Scientist: The target is the ribonuclease VapC from Actinomycetes: MTYLLDTNVLSETRKRNADPGVREWMSGTPLTAVHLSALTIGEVGRGITKVRTRGDGRQADVFAEWLDNVVETYADRIAPVTVDVARAWADQDLATRGSAVDQLIAATAKVHGWTVITRNTKDFEHTGVAVINPFTG

The starting minibinder is: SEKKKRVYEMADEVGERVKKKLGLSDEFFEKVMEFLELIKITLLTALFWLKMGVPDEEIEEFLEEMLELMVKHVKKEEAEEAKQ

Predicted complex (target, then binder):
């Protein structure tokens, strides 16, 4: 089974008090089964910009280094937003909830037949993609 | 890098402790350590914490917990293979 993480699940993996369900998922899931969207890289980067803008530059640098390591580790498993993804996004049910980023992550998963790993399963309703919530809390 | 090397050293040290604690054979232990390498996200998290200045003892505790979970996964996979 092949997975696409949403941004919140990726961010949870680095937390000292990460949800036990996410920790369990981490312990059983080979990296080769896991993909990220290029949009998730962008979302994390936007969060780093916000930390830097509020004056926490030292912390922003540590998070930026973490993101660099994520990009290096995932390498070719970081899926771009292709024309096929954009077309799949255009075909989504208009009742779909979630942000444009969530919708494009769902479209990415649809194109590749991947399962989305997310806390917010309601945001992926009506997208037609398989979804797993690893969180217990 | 030096911190990546340190993370692998910590994982090896913790792995030997888990091997002794759980009485694992050499062959089974090798499978567990190969599984840890396949699950690189655990090592990436440990590296992040090391760079943030998290104490070695806390990182080692995390690695031990994750390795014990991985032991359970490898045992489950071996049990399924034995049914074939």
């Amino acid at each position: 089974m092949t997975y696409l993480l949403d941004t919140n699940v990726l961010s949870e993996t680095r937390k000292r008090n990460a949800d036990p369900g996410v920790r369990e998922w981490m312990s059983g899931t080979p990296l080769t089964a896991v993909h990220l969207s290029a949009l998730t890289i962008g979302e994390v980067g936007r969060g780093i910009t916000k930390v830097r803008t509020r004056g926490d530059g030292r912390q922003a640098d540590v998070f930026a280094e973490w993101l660099d390591n994520v990009v290096e580790t995932y390498a070719d498993r970081i899926a771009p937003v292709t024309v096929d993804v954009a077309r799949a996004w255009a075909d989504q049910d208009l009742a779909t909830r979630g942000s444009a980023v969530d919708q494009l992550i769902a479209a990415t998963a649809k194109v590749h037949g991947w399962t989305v790993i997310t806390r917010n399963t309601k945001d992926f309703e009506h997208t037609g993609v398989a979804v797993i919530n690893p969180f217990t809390g | 890098s030096e911190k990546k090397k340190r993370v692998y050293e910590m994982a090896d040290e913790v792995g030997e402790r888990v091997k002794k604690k759980l009485g694992l054979s050499d062959e089974f232990f090798e499978k567990v350590m190969e599984f840890l390498e396949l699950i690189k996200i655990t090592l990436l998290t440990a590296l992040f914490w090391l760079k943030m200045g998290v104490p070695d003892e806390e990182i080692e505790e995390f690695l031990e917990e994750m390795l014990e979970l991985m032991v359970k996964h490898v045992k489950k996979e071996e049990a399924e293979e034995a049914k074939q």

Colleague: None of these binders has been made or tested, so every structure and binding effect is a prediction.

Scientist: Does Glu58Ala+Leu69Ala hurt the binder's binding?

Colleague: Yes, it is predicted to hurt badly. In the binder's fourth helix, Glu58 forms a salt bridge with target Arg16, and Leu69 rests on target Ser27. Alanine offers neither the charge nor the reach, and the variant has no reliable docked position. Either substitution could be responsible.

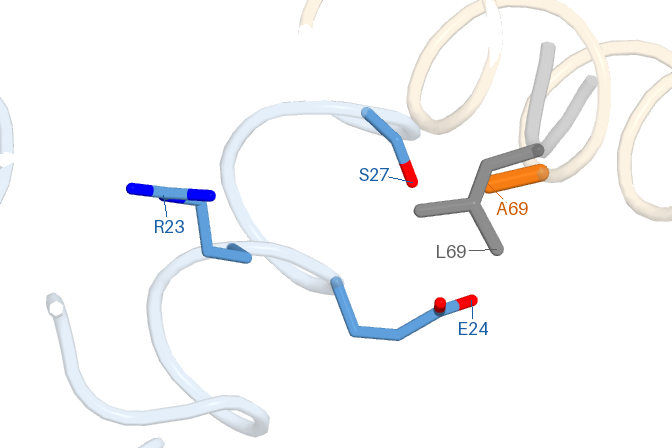
Leu69Ala near target Arg23, Glu24 and Ser27, with the old side chain gray, the new one orange and target residues blue. Only one of the repeated predictions is pictured each time, with dashes for its possible hydrogen bonds; a bond that most other predictions lack is treated as absent in the text.

Scientist: Would swapping the starting design for the Trp49Thr variant improve our hit?

Colleague: No, a large setback is predicted. Trp49, in the binder's third helix, lies along target Arg14, Lys15 and Arg16 and hydrogen-bonds to the Arg14 backbone. With threonine, the placement becomes uncertain. A broad indole ring probably covers those long side chains in a way little threonine cannot.

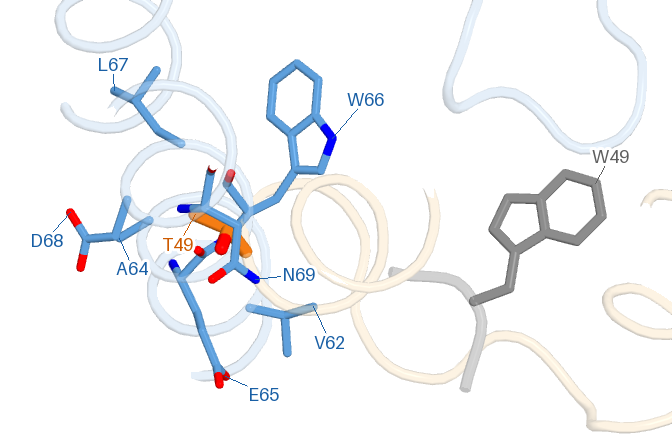
Trp49Thr, with the variant laid onto the earlier pose, near target Val62 through Asn69.

Scientist: Should Glu65Asp be avoided?

Colleague: Not necessarily; it's predicted to be neutral. The binder's Glu65, in the fourth helix, only grazes target Arg23, and the shorter aspartate makes no lasting contact. There seems little to lose here, and the starting design remains the running best.

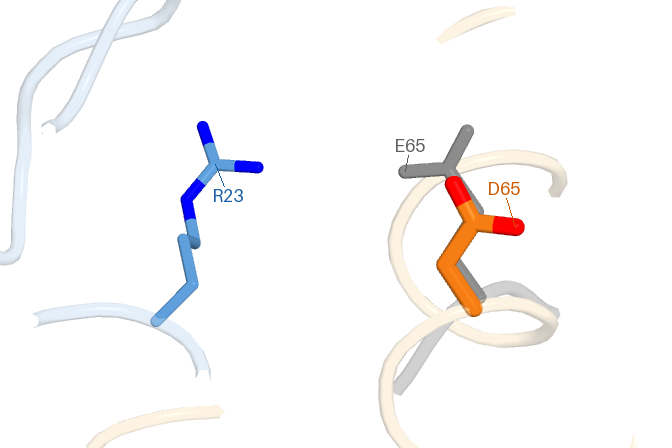
Glu65Asp beside target Arg23.

Scientist: Is Met66Ile something I'd regret ordering, binding-wise?

Colleague: Probably; predicted binding gets worse. From the binder's fourth helix, Met66 fits against target Arg23, Met26 and Ser27, whereas the isoleucine variant cannot be placed with confidence. Both are hydrophobic, so methionine's long, flexible, unbranched shape may be what matters.

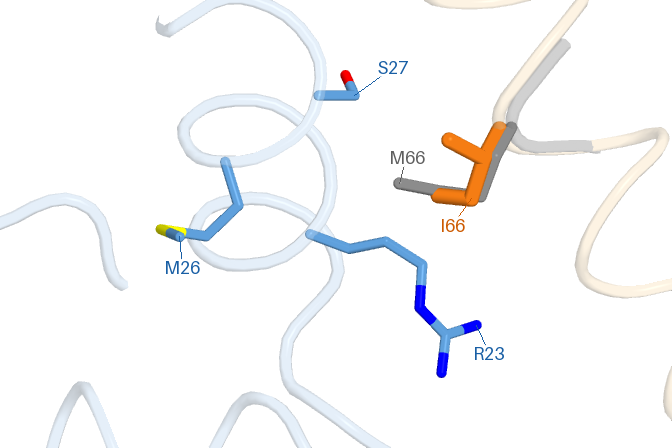
Met66Ile among target Arg23, Met26 and Ser27.

Scientist: Is binding diminished in the Leu38Asn variant?

Colleague: No, it is predicted to be enhanced. Position 38 ends the binder's second helix, and with either residue its backbone hydrogen-bonds to that of target Leu31. The contacts don't explain the gain, though asparagine often suits helix ends. This becomes the running best.

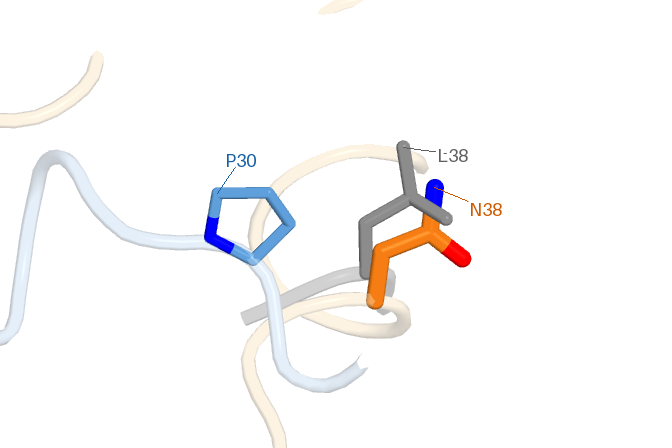
Leu38Asn beside target Pro30.

Scientist: On that design, does Asn38His+Phe48Gln hurt binding?

Colleague: Yes, severely, according to the prediction. Binder His38 loses the backbone bond to target Leu31 and just brushes Pro30. Phe48, in the binder's third helix, sits among target Arg14, Val62, Phe63 and Trp66, but glutamine keeps only Trp66. Binder Leu44 also leaves target Asn69 and Val70. A polar amide seems a poor match for that largely hydrophobic patch, though both substitutions may contribute.

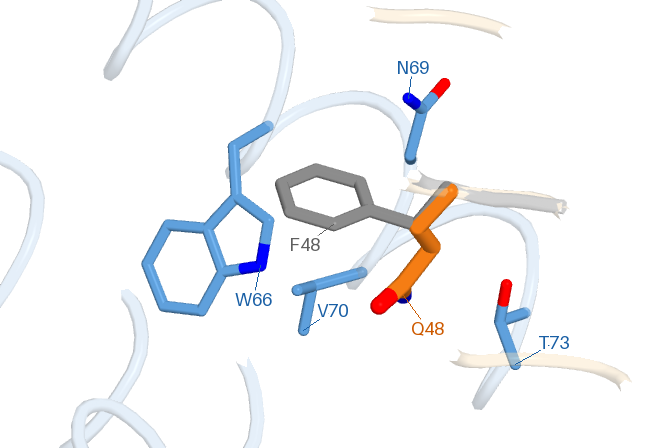
Phe48Gln, with the old binder laid onto the new pose, near target Trp66, Asn69, Val70 and Thr73.

Scientist: Would swapping the running best for the His73Tyr variant be an improvement?

Colleague: No, a predicted setback. In the binder's fourth helix, histidine and tyrosine both lie against target Gly28. The larger ring gains no new partner, but the contacts don't show why it does worse.

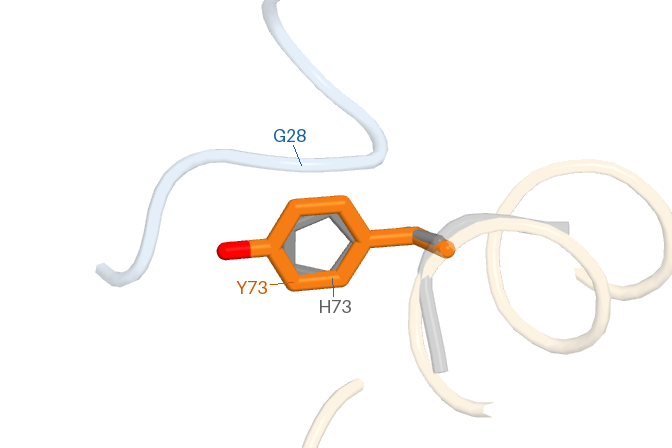
His73Tyr against target Gly28.

Scientist: Should Leu69Gly be avoided?

Colleague: Not necessarily; the computed effect is neutral, so we keep leucine. Binder Leu69 leans on target Ser27, which glycine hardly reaches. That packing looks dispensable, which points toward Glu58Ala as the trouble in the first step, without isolating it.

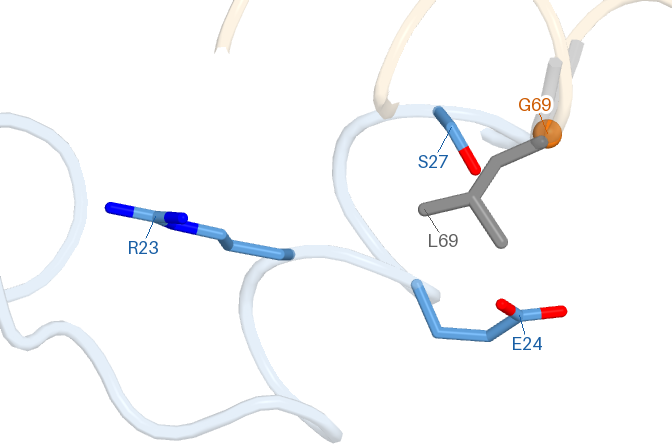
Leu69Gly near target Arg23, Glu24 and Ser27.

Scientist: Would I regret ordering Met70Gln?

Colleague: Not really; expected binding is unchanged. Methionine and glutamine, at this spot in the binder's fourth helix, both touch target Ser27. They are similar in length, and a small polar serine presumably accepts either neighbor. Met70 stays.

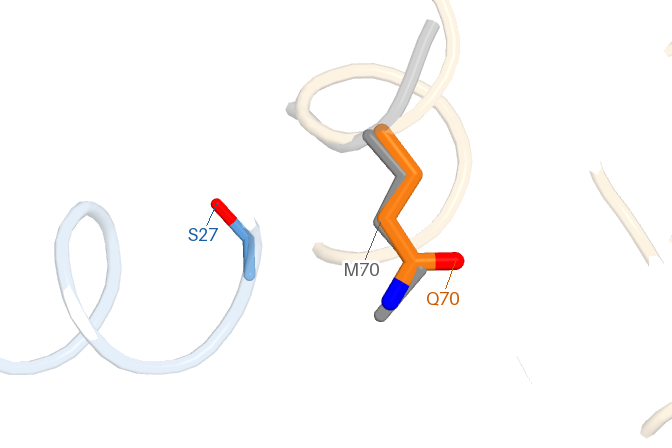
Met70Gln against target Ser27.

Scientist: Is binding diminished with Ile39Val+Ile41Phe?

Colleague: No, the prediction has it enhanced. In the binder's loop, Val39 keeps isoleucine's contact with target Ser27. Early in the third helix, Ile41 touches target Thr13 and Met26; phenylalanine gives up Met26 but keeps Thr13 and reaches Leu5, Leu10 and Tyr74. Binder Lys40 also gains target Tyr74. The ring plausibly fills a hydrophobic pocket better, but the credit belongs to the pair. Both carry forward in the new running best.

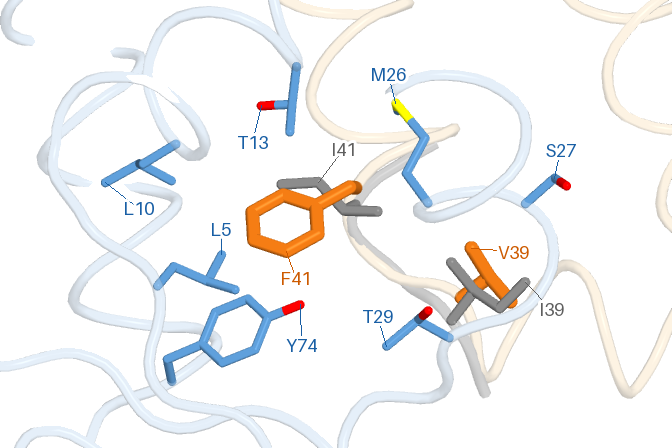
Ile39Val+Ile41Phe with target Leu5, Leu10, Thr13, Met26, Ser27, Thr29 and Tyr74.

Scientist: Does Thr45His+Leu69Gly hurt binding?

Colleague: Yes, a large loss is predicted. Thr45, in the binder's third helix, hydrogen-bonds to the target's Thr13 backbone and touches Arg14. Histidine keeps that bond and adds bonds to target Thr13 and Trp66, but loses Arg14. Binder Gly69 again skims target Ser27.

Nearby, binder Asn38 and Lys40 let go of target Leu31, and binder Val39 leaves target Ser27. New contacts, including a salt bridge from binder Glu37 to target Arg77, don't make up for it. Since Leu69Gly was neutral earlier, I suspect histidine's bulk displaces its neighbors.

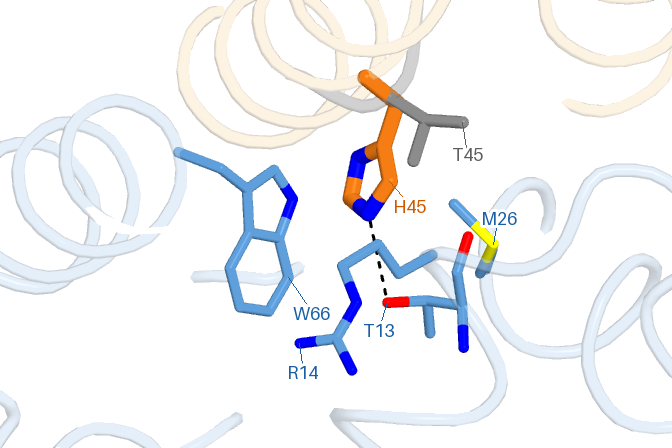
Thr45His among target Thr13, Arg14, Met26 and Trp66.

Scientist: Would swapping the running best for Phe62Tyr+His73Tyr improve our hit?

Colleague: No, it's predicted to be a lateral change. Either ring at position 62, in the binder's fourth helix, rests on target Arg23. In the running best, binder His73 now hydrogen-bonds to target Ser27 and the Gly28 backbone, while tyrosine merely lies against Gly28. Binder Val39 loses target Ser27, but binder Phe35 and Trp49 gain packing on target Pro30 and Arg14 respectively, perhaps balancing the losses.

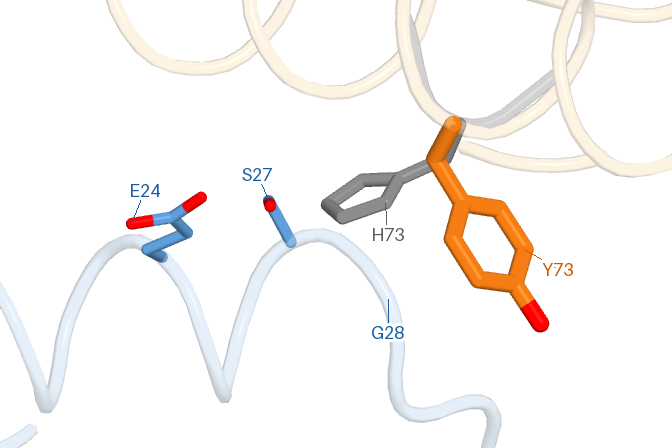
His73Tyr near target Glu24, Ser27 and Gly28.

Scientist: Should Met52Glu be avoided?

Colleague: Not necessarily; it comes out neutral in the prediction, and isn't kept. Met52, late in the binder's third helix, touches target Val62 and Phe63. Glutamate hydrogen-bonds to target Gln59 instead, apparently an even trade of hydrophobic contact for a polar one.

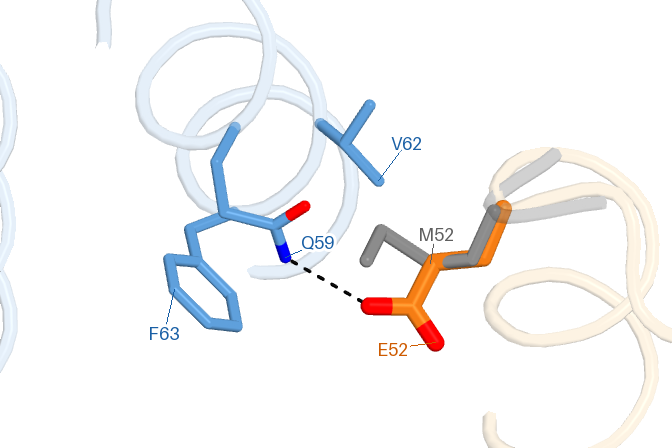
Met52Glu near target Gln59, Val62 and Phe63.

Scientist: Is Glu65Pro an order I'd regret?

Colleague: Probably; modelled binding is weaker. The binder's Glu65 now forms a salt bridge with target Arg23, and proline holds no contact, although binder Phe41 picks up target Trp25 and Met26. Aspartate also lacked a steady contact yet was neutral on the starting design, so proline's tendency to break helices may matter as well as the lost bridge.

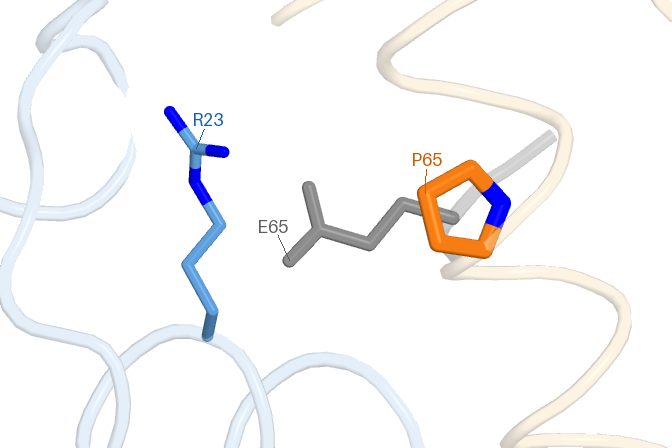
Glu65Pro beside target Arg23.

Scientist: Is binding diminished in the Asn38Gln+His73Asn variant?

Colleague: No, it is predicted to be undiminished, though no better. Binder Gln38 retains the backbone bond to target Leu31 and adds contact with Pro30. Binder Asn73 loses target Gly28 but hydrogen-bonds to Ser27, including its backbone. Binder Phe35 and Phe41 also gain target Pro30 and Trp25 respectively. These amides seem to preserve enough of the polar pairing.

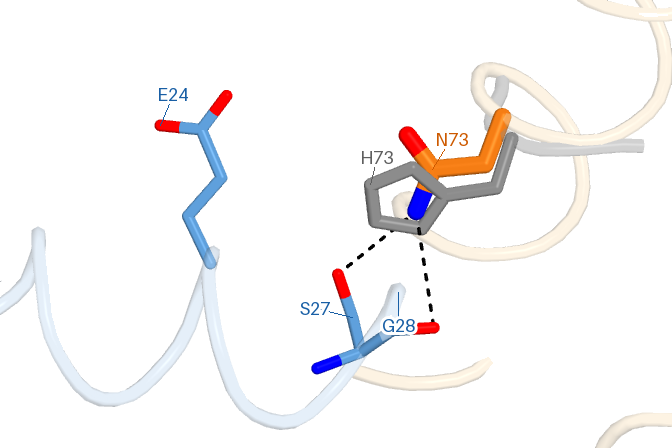
His73Asn near target Glu24, Ser27 and Gly28.

Scientist: Does Leu44Ala+Thr45His hurt binding?

Colleague: Yes, the predicted drop is steep. Leu44, in the binder's third helix, lies on target Asn69, Val70 and Thr73, all beyond alanine's steady reach. Binder His45 keeps the bond to the target's Thr13 backbone and packs on Thr13 and Met26 instead of Arg14. The backbone bond to target Leu31 slips from binder Asn38 to Val39, and binder Lys40 loses target Thr73 and Tyr74. This resembles the earlier disturbance with histidine, but the missing leucine may add to it.

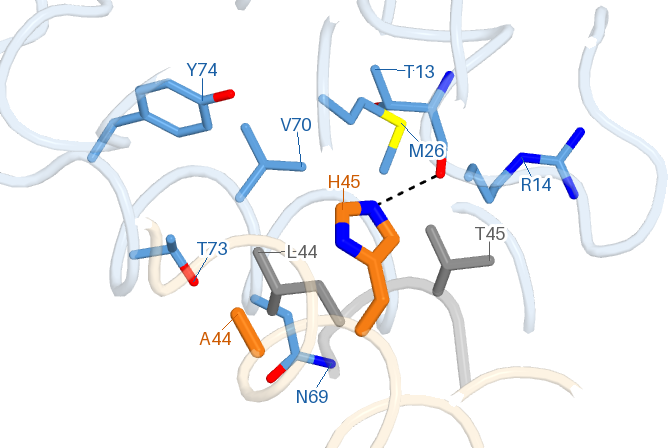
Leu44Ala+Thr45His with target Thr13, Arg14, Met26, Asn69, Val70, Thr73 and Tyr74.

Scientist: Would swapping the running best for Phe48Ala+His73Tyr improve things?

Colleague: No, the prediction is a setback. Binder Ala48 retains target Trp66 but loses Arg14, Val62 and Phe63. Binder Tyr73 keeps its packing and backbone bond at target Gly28 but drops Ser27. An underfilled hydrophobic patch is a likely cost, although His73Tyr alone also hurt on an earlier design.

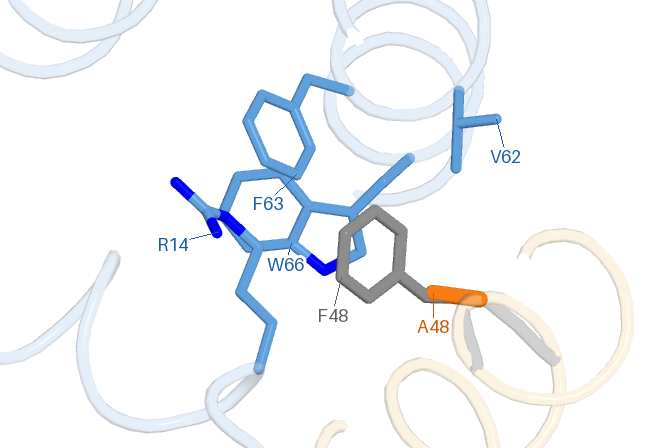
Phe48Ala among target Arg14, Val62, Phe63 and Trp66.

Scientist: Should Lys40Leu be avoided?

Colleague: Yes, predicted binding drops sharply. Lys40 opens the binder's third helix and stretches along target Leu31, Thr73 and Tyr74. Leucine finds no stable partner, and the binder shifts. Its Asn38, Val39 and Phe41 lose their contacts with target Leu31, Ser27 and Leu5 respectively, while its N-terminal end hydrogen-bonds to target Glu72 and Thr73. Lysine's long, flexible chain and solvent-friendly tip may help hold this region in place.

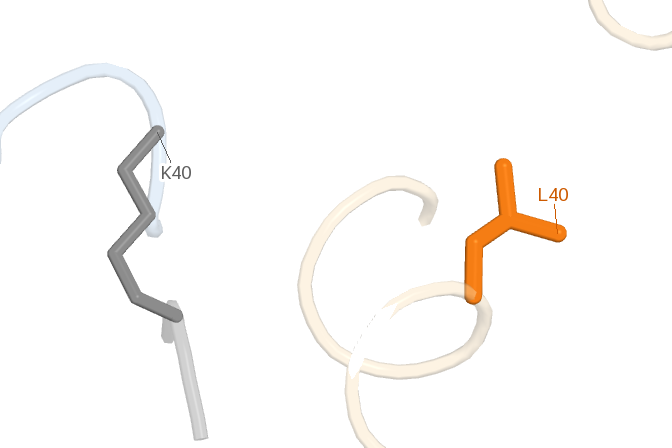
Lys40Leu, with the old binder laid onto the new pose and no target residue close enough to draw.

Scientist: Would I regret ordering Leu69Gly+His73Tyr?

Colleague: Not really; predicted binding is about the same. Binder Gly69 scarcely meets target Ser27, and binder Tyr73 lies on target Gly28 without histidine's hydrogen bonds. Binder Val39 also leaves target Ser27, while binder Phe35 and Phe41 gain target Pro30 and Trp25 respectively, possibly compensating. The running best stands.

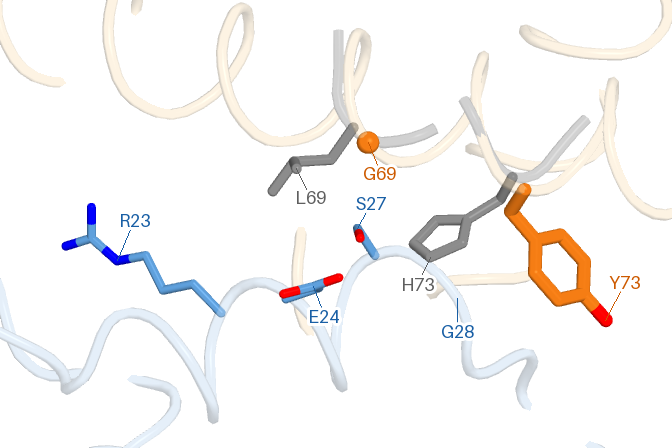
Leu69Gly+His73Tyr near target Arg23, Glu24, Ser27 and Gly28.

Scientist: Which design is best overall?

Colleague: The one with Leu38Asn+Ile39Val+Ile41Phe, which has a confidently modelled interface and is predicted to bind far better than the start: SEKKKRVYEMADEVGERVKKKLGLSDEFFEKVMEFLENVKFTLLTALFWLKMGVPDEEIEEFLEEMLELMVKHVKKEEAEEAKQ

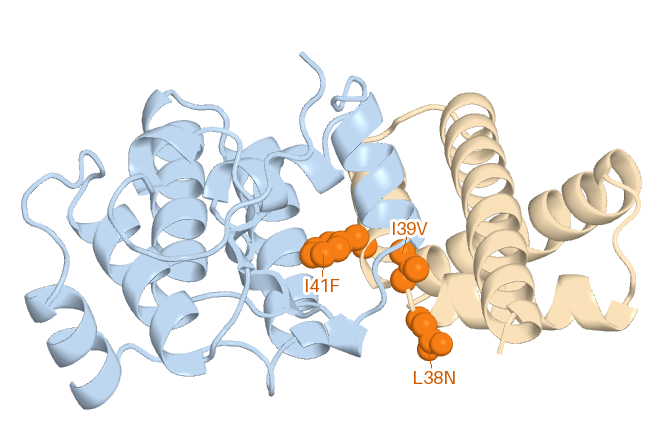
The final complex, with the target pale blue, the binder pale orange and the side chains that differ from the start as orange spheres.

Scientist: So what does this target want from a binder?

Colleague: The predictions favor an interface built around the binder's third helix. They want a long Lys40 along target Leu31, Thr73 and Tyr74, and a broad Trp49 over target Arg14 to Arg16. With less certainty, because these changed only in pairs, they favor an aromatic Phe41 toward target Leu5, Leu10 and Tyr74, a hydrophobic Leu44 on target Val70, a small Thr45 at target Thr13, and an aromatic Phe48 by target Phe63 and Trp66.

Around that core, they favor binder Asn38 with its backbone paired to target Leu31, followed by Val39, a flexible Met66 against target Met26, and probably an acidic Glu58 facing target Arg16. Binder positions 52, 62, 69 and 70 look more forgiving, while tyrosine at 73 is neutral at best. The predictions argue against shrinking the binder's large hydrophobic side chains at 44, 48 and 49, and against leucine at 40, histidine at 45, isoleucine at 66 and proline at 65.